The target was the putative HAD-hydrolase YfnB from Eubacteriales.

Target sequence: MYDNYIFDLYGTLADIHTNEKKASLWKNMAQYMCLQGAFYEPSRLRKDYGSHIAKLRTTPETEVDLAVVIRRLYTNRSITPAPEAIAHWAMIFRTLSLGYVRLFDGAAELLQELHRRGKKVYLLSNAQRLFTEPEIRSLGIYKLFDDIFLSSDIGFCKPSANFYTALLEKHGLNPDSCVMIGNDWQADAWGAHNCGIASMYIRTEQSPKEEGPLPSDCKRLDSLWDVLAG

Starting minibinder sequence: MRRRRRLTRRERRQLLQQVAFAEEAIRALEELFRERRRRRNPDSEPEFDQFKRLARNILQELRDRFPDSDRFRREVDRILRFVDE

A model of the two together, with the target as the first chain:
Amino acid sequence: MYDNYIFDLYGTLADIHTNEKKASLWKNMAQYMCLQGAFYEPSRLRKDYGSHIAKLRTTPETEVDLAVVIRRLYTNRSITPAPEAIAHWAMIFRTLSLGYVRLFDGAAELLQELHRRGKKVYLLSNAQRLFTEPEIRSLGIYKLFDDIFLSSDIGFCKPSANFYTALLEKHGLNPDSCVMIGNDWQADAWGAHNCGIASMYIRTEQSPKEEGPLPSDCKRLDSLWDVLAG
Amino acid sequence: MRRRRRLTRRERRQLLQQVAFAEEAIRALEELFRERRRRRNPDSEPEFDQFKRLARNILQELRDRFPDSDRFRREVDRILRFVDE
Repeated sequence: MYDNYIFDLYGTLADIHTNEKKASLWKNMAQYMCLQGAFYEPSRLRKDYGSHIAKLRTTPETEVDLAVVIRRLYTNRSITPAPEAIAHWAMIFRTLSLGYVRLFDGAAELLQELHRRGKKVYLLSNAQRLFTEPEIRSLGIYKLFDDIFLSSDIGFCKPSANFYTALLEKHGLNPDSCVMIGNDWQADAWGAHNCGIASMYIRTEQSPKEEGPLPSDCKRLDSLWDVLAG
Repeated sequence: MRRRRRLTRRERRQLLQQVAFAEEAIRALEELFRERRRRRNPDSEPEFDQFKRLARNILQELRDRFPDSDRFRREVDRILRFVDE
């Protein structure tokens, strides 16, 4: 048994589908920005969005904070966005691009049961706070985490040790008291292992292909409920 | 055609979760619209009319995404009526 349970989000606790390629999305976002004085053709907006992300992603483990990208889209048109304008852009963009987001069966109940047993529960997700915080609030699981670590806040994504270490150091955690639960054999299982953290691995449709063995301290799960079996 | 069939318990739970995300977006849009209405003047009237049309288009697209949520559709319709004032 462990004292500290660290969870991945998308593909582990929550199923998600988005489509950022829809022409209507980029038309709506371009019109929205033009009415704020930041003039874009839709195809140019899409191109600049992708280009700014690519330029800021200097290594494979770099996580780009989309707030920086969105701000740059405005300032490249000589508009300084109001503080809340970036969050509004992200909410509109994400809602229009989202097909669905939903909890996997038993996800909320598992987090509640861990708390009932006196365990600490953390989120460690390769994700954007601009999108993910509203989503986990709406899914009803925001308050079920003792703390939430998103790669956009840290600048590094899993499997980077810098991201795992940010959590361990902030809460003074002994790696031996922790377990990482996730659906990605490299980002979650090996990322945890390389920081001295055991893992529980569950394959879902979103899991990348396994191209090598799991770490020796990784347990395969058939369902999220198996986390409680230890 | 089939959008009015009875939802399973799981489908209903998923719908409620998706609707919650969309409610955040329409509230953000409503707040932006209220701010622009308060600040409009004769010189900005054409820009305000364009913003009204954009707001209607976005709200209608979101309304069409959730045909089985009477609560969400009522909230969108409330905002649309406010936009049309």

All structures and binding outcomes described here were computed by a structure prediction model, and none was measured.

## Round 1: A28I

The A28I swap was expected to enhance affinity over the starting design. In the binder's first helix, Ala28 had reached only target His88, whereas isoleucine also met Met91. Elsewhere, binder Arg65 gained contact with target Leu96. The larger, branched side chain probably covered more of the nonpolar surface on this target helix. The variant became the current lead.

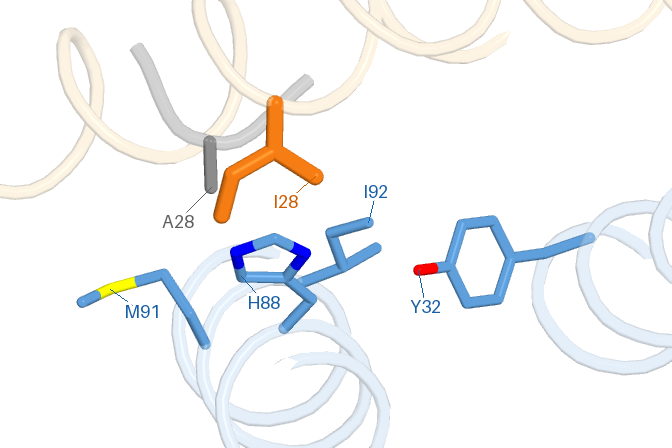
A28I with target Tyr32, His88, Met91 and Ile92, showing the old side chain in gray, the new one in orange and target residues in blue. Dashes in these pictures mark polar contacts in a single prediction; some don't hold up in repeat predictions, and the text doesn't count them.

## Round 2: R6N/E24Q

R6N/E24Q came out ahead in the prediction. Binder Glu24, in the first helix, had rested against target Met91. Glutamine kept that contact and added a hydrogen bond to target Ser138, plausibly because an amide can donate as well as accept such bonds. Loop position 6 had no lasting contact with the target as either residue. Both swaps were carried forward, although their effects were not separated.

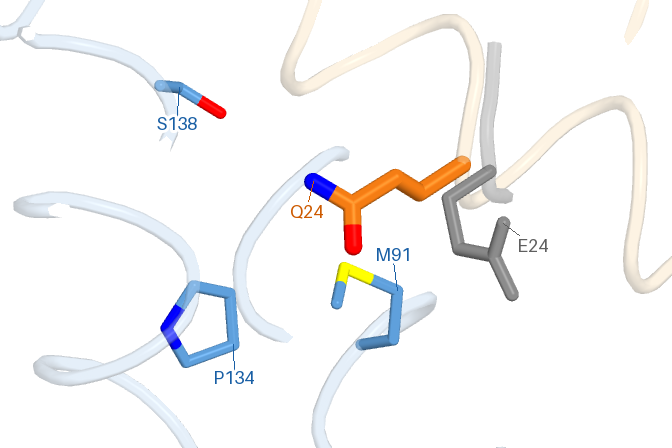
E24Q with target Met91, Pro134 and Ser138.

## Round 3: Q18L

Q18L was predicted to weaken binding. Gln18, in the binder's first helix, lay against Tyr100 on a target strand, and leucine touched both Tyr100 and Leu98. In the second helix, binder Glu61 gained a hydrogen bond to target Ser24, while binder Ile58 lost target Leu96. The added nonpolar contact brought no net benefit, perhaps because this site suited a polar side chain. The swap was dropped.

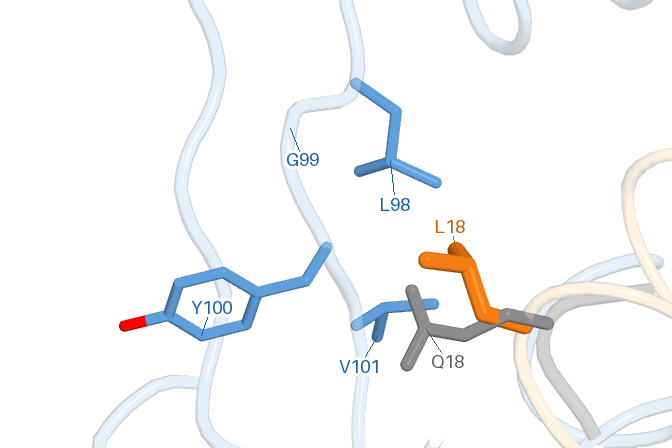
Q18L with target Leu98, Gly99, Tyr100 and Val101.

## Round 4: Q18E/R53E

The prediction placed Q18E/R53E ahead of the current lead. Binder Glu18 preserved glutamine's contact with target Tyr100 and formed a salt bridge with target Arg102, while binder Arg65 lost its contact with target Leu96. Position 53, in the second helix, did not engage the target before or after. The new charge pair was the likeliest explanation, though Q18E was not tested alone. Both swaps were retained.

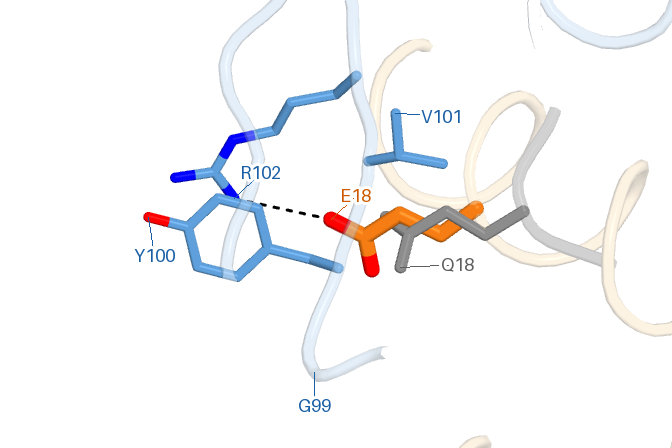
Q18E with target Gly99, Tyr100, Val101 and Arg102.

## Round 5: R9P/Q17R/E18S

R9P/Q17R/E18S was predicted to be severely damaging. Binder Ser18 hydrogen-bonded to the backbone of target Val101 but gave up the Tyr100 contact and the Arg102 salt bridge. Binder Arg17 touched target Leu103 and Leu139, as glutamine had, but its hydrogen bond moved from the backbone of Leu103 to that of Leu139. Binder Arg36 also lost its bond to the backbone of target Leu35. Pro9 made no regular target contact, yet could have disturbed the first helix. Any of the swaps may have contributed, and none was kept.

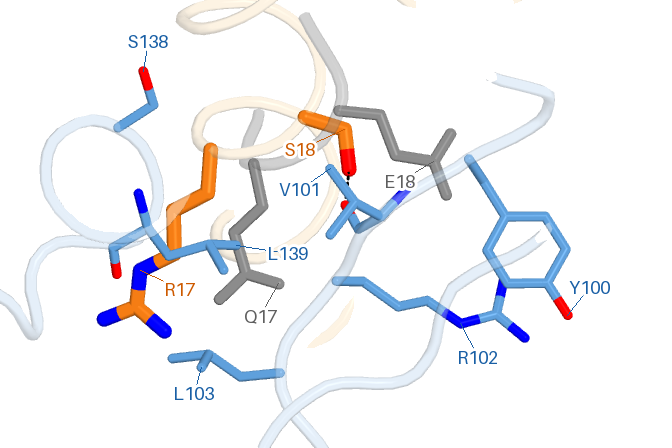
Q17R/E18S with target Tyr100, Val101, Arg102, Leu103, Ser138 and Leu139.

## Round 6: A22L

A22L was expected to reduce affinity sharply. Ala22, in the binder's first helix, had only grazed target Thr95. With leucine there, the model could not place the binder reliably, so no new contacts could be assigned. Leucine may have been too large for the space beside Thr95. The current lead was unchanged.

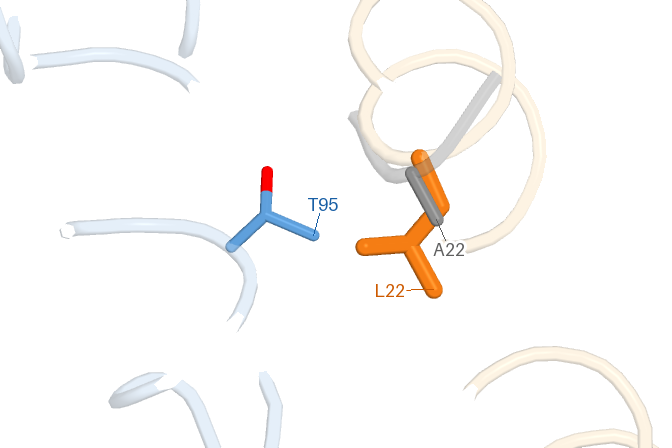
A22L with target Thr95.

## Round 7: E61R/L62G

E61R/L62G came out far behind in the prediction, and its binding position was uncertain. In the current lead's second helix, Glu61 formed a salt bridge with target Lys22, and Leu62 leaned on target Thr95. Arginine would bring a positive charge toward the lysine, while glycine would remove a nonpolar side chain and could loosen the helix. Either might account for the result, and both were discarded.

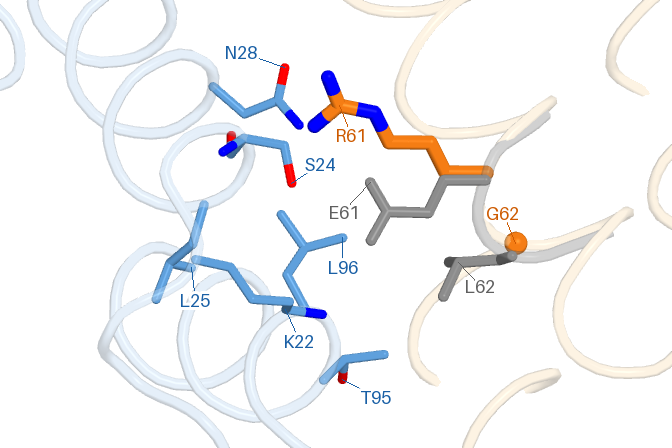
E61R/L62G laid onto the earlier design's pose, with target Lys22, Ser24, Leu25, Asn28, Thr95 and Leu96.

## Round 8: Q17L

A loss of affinity was predicted for Q17L. Binder Gln17 had touched target Leu103 and Leu139 and hydrogen-bonded to the Leu103 backbone. Leucine stayed against Leu139 and reached Ser138, but lost both interactions with Leu103. New contacts from binder Phe21 to target Ser138, and from binder Glu61 to target Asn28 and Leu96, evidently did not compensate. The site appeared to favor a side chain able to bond to the target backbone, and glutamine was kept.

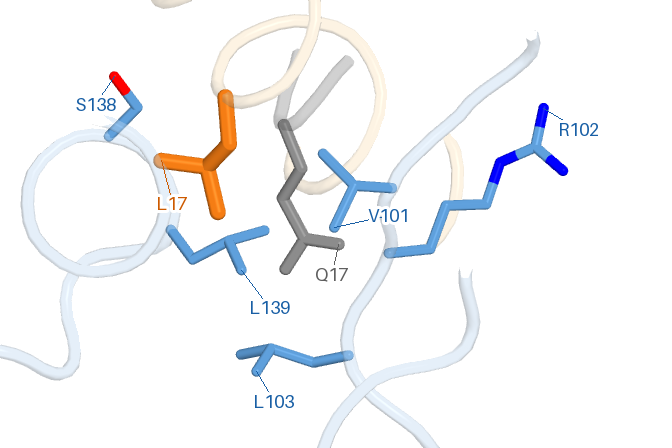
Q17L with target Val101, Arg102, Leu103, Ser138 and Leu139.

## Round 9: Q24E/I28A/P46E

Q24E/I28A/P46E was predicted to be tolerated, with little overall change. Binder Glu24 lost the contact with target Met91 and the hydrogen bond to Ser138, which it now only brushed. Binder Ala28 no longer reached target His88 or Met91, and position 46, in the second helix, had no stable target contact in either form. Binder Glu18 gained close contact with target Arg102, while binder Ile58 lost target Asn28. The contacts did not explain why undoing two earlier swaps cost so little. The variant was not adopted.

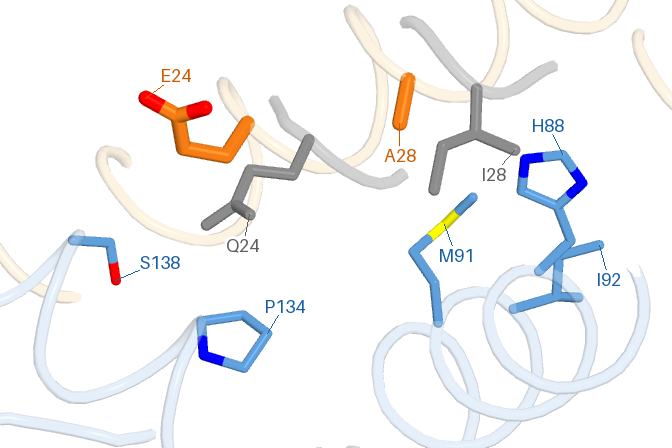
Q24E/I28A with target His88, Met91, Ile92, Pro134 and Ser138.

## Round 10: Q50E

Q50E left predicted affinity essentially unchanged. Gln50, in the binder's second helix, had rested on target Leu35, whereas glutamate made only glancing contact with Leu35 and Gln31. This side chain probably contributed little to the interface, and the current lead stood.

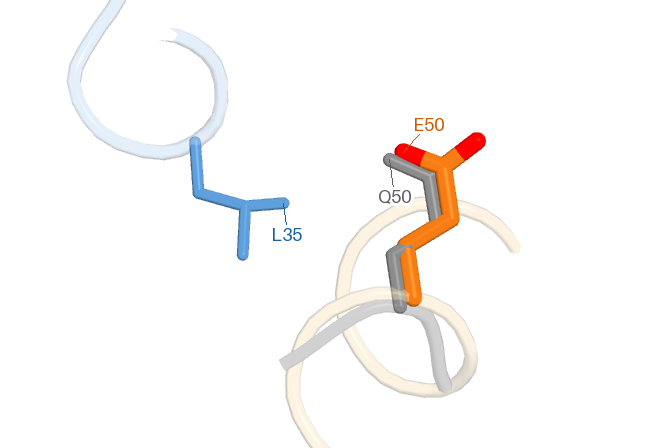
Q50E with target Leu35.

## Round 11: L54E/E61K

L54E/E61K was predicted to weaken binding greatly, and no dependable arrangement of the complex emerged. Binder Leu54 had nestled among Asn28, Gln31, Tyr32 and Leu35 of a target helix, where a charged glutamate would probably be costly to bury. Lysine at binder position 61 would replace the salt bridge to target Lys22 with a pairing of like charges. As in round 7, the charge reversal was not tested alone. Neither swap was retained.

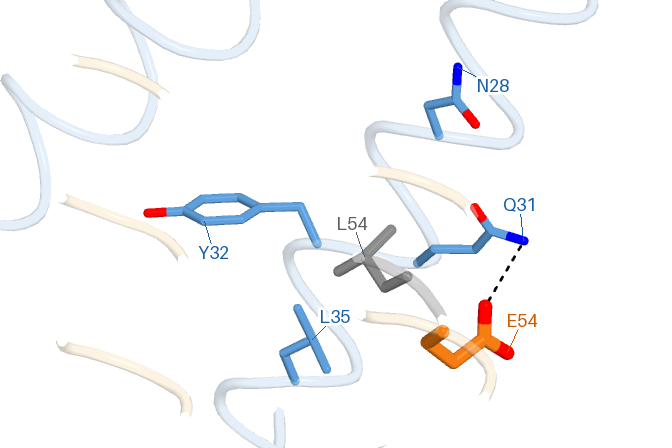
L54E with target Asn28, Gln31, Tyr32 and Leu35.

## Round 12: E18V/A20E/E75R

For E18V/A20E/E75R, the model predicted a steep fall in affinity and could not settle on a binding position. Valine at binder position 18 could not reproduce glutamate's salt bridge to target Arg102. Binder Ala20 had lightly touched target Ser138, where a longer, charged residue might have been crowded. Glu75, in the binder's third helix, had not engaged the target. The cause remained unresolved, and the variant was set aside.

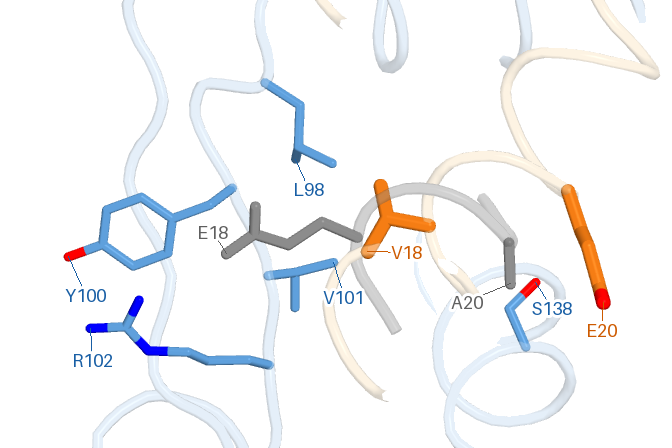
E18V/A20E with target Leu98, Tyr100, Val101, Arg102 and Ser138.

## Round 13: A22V

A22V was predicted to strengthen binding. Where binder Ala22 had only skimmed target Thr95, valine sat firmly against it. Together with round 6, this suggested a small space that a compact, branched side chain could fill but the longer leucine could not enter comfortably. The variant became the current lead.

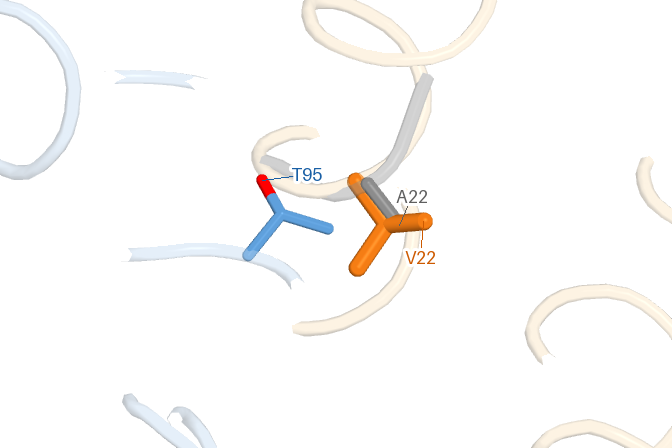
A22V with target Thr95.

## Round 14: F21Y/D49Q/E85A

F21Y/D49Q/E85A was predicted to be advantageous. Phe21, in the binder's first helix, lay in a broad site formed by target Met91, Arg94, Thr95, Leu98, Val101, Pro134 and Glu135. Tyrosine lost Arg94, Thr95 and Val101, kept the rest and added Ser138. Its hydroxyl may have suited the polar rim, although no hydrogen bond from it was seen.

Binder Gln14 and Glu61 gained hydrogen bonds to the target's Leu103 backbone and Asn28, respectively. Binder Arg65 was no longer close to the like-charged target Lys22, and binder Ala20 lost target Ser138. Positions 49 and 85 made no sustained target contact. All three swaps were carried forward, with the credit unassigned.

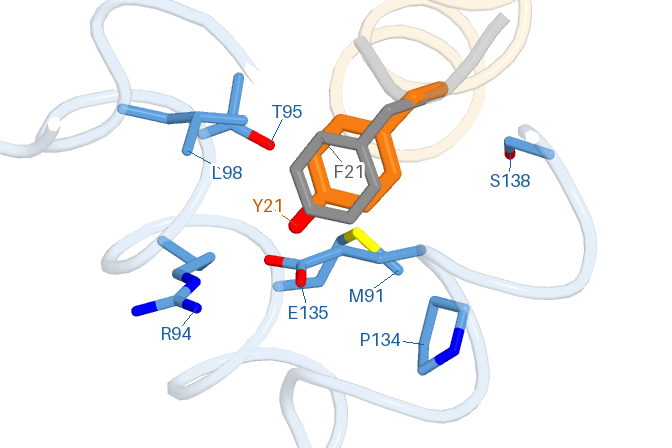
F21Y with target Met91, Arg94, Thr95, Leu98, Pro134, Glu135 and Ser138.

## Round 15: R36I

R36I came out about level in the prediction. Arg36, in the binder's first helix, had hydrogen-bonded to the backbone of target Leu35, and isoleucine made a nonpolar contact with that residue instead. Binder Tyr21 regained target Thr95, but binder Arg65 again approached target Lys22, and binder Glu61 lost its bond to target Asn28. These changes seemed to cancel, and arginine was kept.

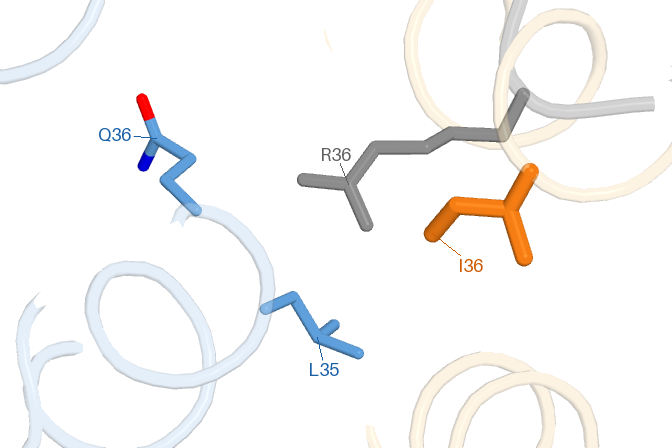
R36I with target Leu35 and Gln36.

## Round 16: E30L/F51I/F82E

E30L/F51I/F82E was expected to enhance affinity. In the binder's second helix, Ile51 lay against target Leu35 just as phenylalanine had, so an aromatic ring appeared unnecessary. Positions 30 and 82, in the first and third helices, had no persistent target contacts before or after. Binder Tyr21 gained target Thr95, while binder Gln14 lost its bond to the target's Leu103 backbone. The contacts offered no clear reason for the gain. All three swaps entered the current lead.

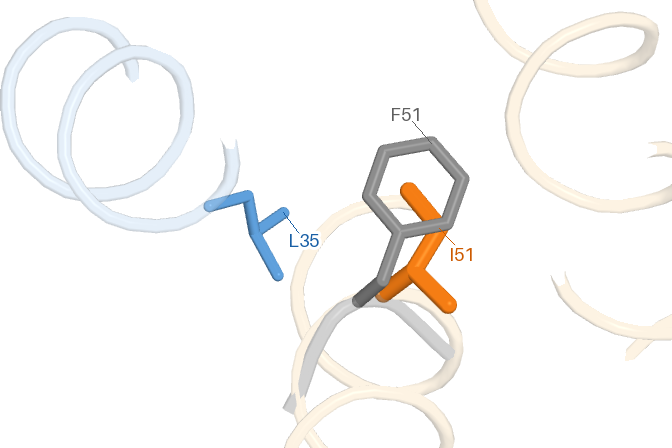
F51I with target Leu35.

## Round 17: V22L/L62S

V22L/L62S fell far behind in the prediction. Binder Leu22 lost valine's contact with target Thr95, and Ser62 lost the light contacts that leucine had made with target Thr95 and Leu96. The changes spread further: binder Glu18 lost its salt bridge to target Arg102, and binder Leu32 lost target Tyr32. Although binder Asn57 and Ile58 gained contacts with target Asn28 and Ile92, respectively, the pattern suggested that the binder had shifted out of its favored fit. Both swaps were rejected.

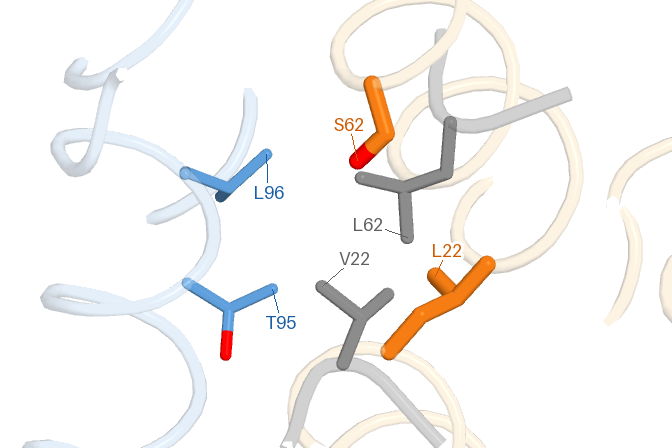
V22L/L62S with target Thr95 and Leu96.

## Round 18: V22L

V22L alone was predicted to be highly damaging. Despite its greater size, binder Leu22 made only marginal contact with target Thr95, against which valine had fitted closely. This agreed with round 6 and again suggested a size or shape limit. The swap was enough for a large predicted loss, leaving the separate effect of L62S unknown. Valine was retained.

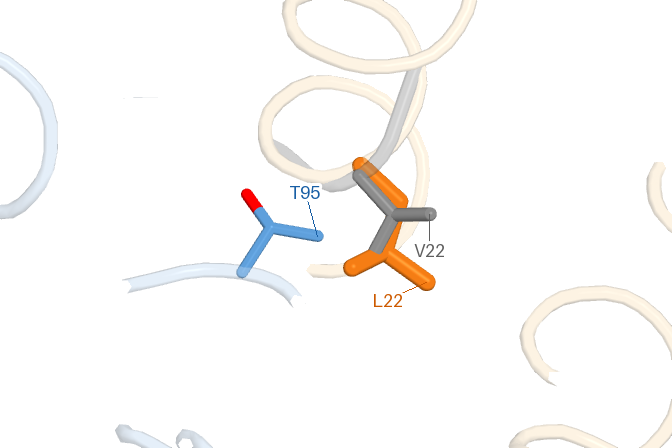
V22L with target Thr95.

## Final design

The best design overall came from round 16 and carried R6N/Q18E/F21Y/A22V/E24Q/A28I/E30L/D49Q/F51I/R53E/F82E/E85A. It came out far ahead of the starting design in the prediction, and its interface was modelled with confidence.

Final sequence: MRRRRNLTRRERRQLLQEVAYVEQAIRILLELFRERRRRRNPDSEPEFQQIKELARNILQELRDRFPDSDRFRREVDRILREVDA

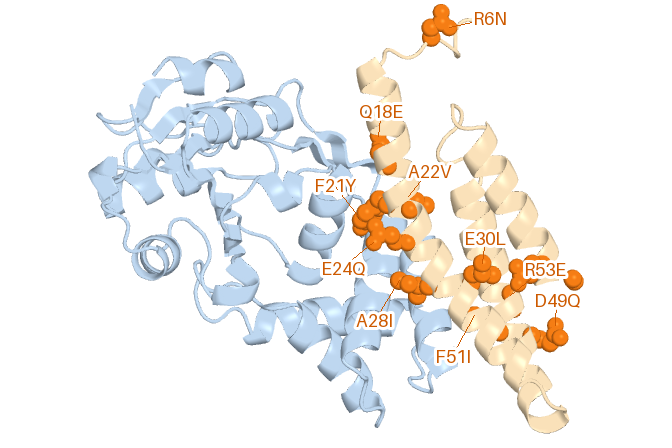
The whole final complex, with the target in pale blue, the binder in pale orange and side chains that differ from the start as orange spheres.

## What the predictions favored

The predictions favored a closely fitted nonpolar center on the binder's first helix. An aromatic residue at position 21, finally tyrosine, spanned target Met91, Thr95, Leu98, Pro134, Glu135 and Ser138. Position 22 showed the clearest preference: against target Thr95, valine outperformed alanine, and leucine was strongly disfavored. Binder Ile28 covered target His88, Met91 and Ile92, and Gln24 hydrogen-bonded to target Ser138, though round 9 cast doubt on how much either was needed.

Around this center, matched polar groups were favored. Binder Glu18 paired with target Arg102, Arg10 with target Asp105, and Glu61 with target Lys22. Binder Gln17 bonded to the target backbone, at Leu139 in the final design, and Arg65 did so at Thr95 and Leu98. On the second helix, nonpolar Ile51, Leu54 and Ile58 lay along the target surface that included Asn28, Tyr32, Leu35 and Leu96. Binder positions 36 and 50 accepted the alternatives tried.

The predictions argued most directly against leucine at binder positions 17, 18 and 22. On the weaker evidence of combined swaps, they also disfavored losing the acid at 18, placing a charge at 20 or 54, making 61 positive, shrinking Leu62, or putting proline in the first helix.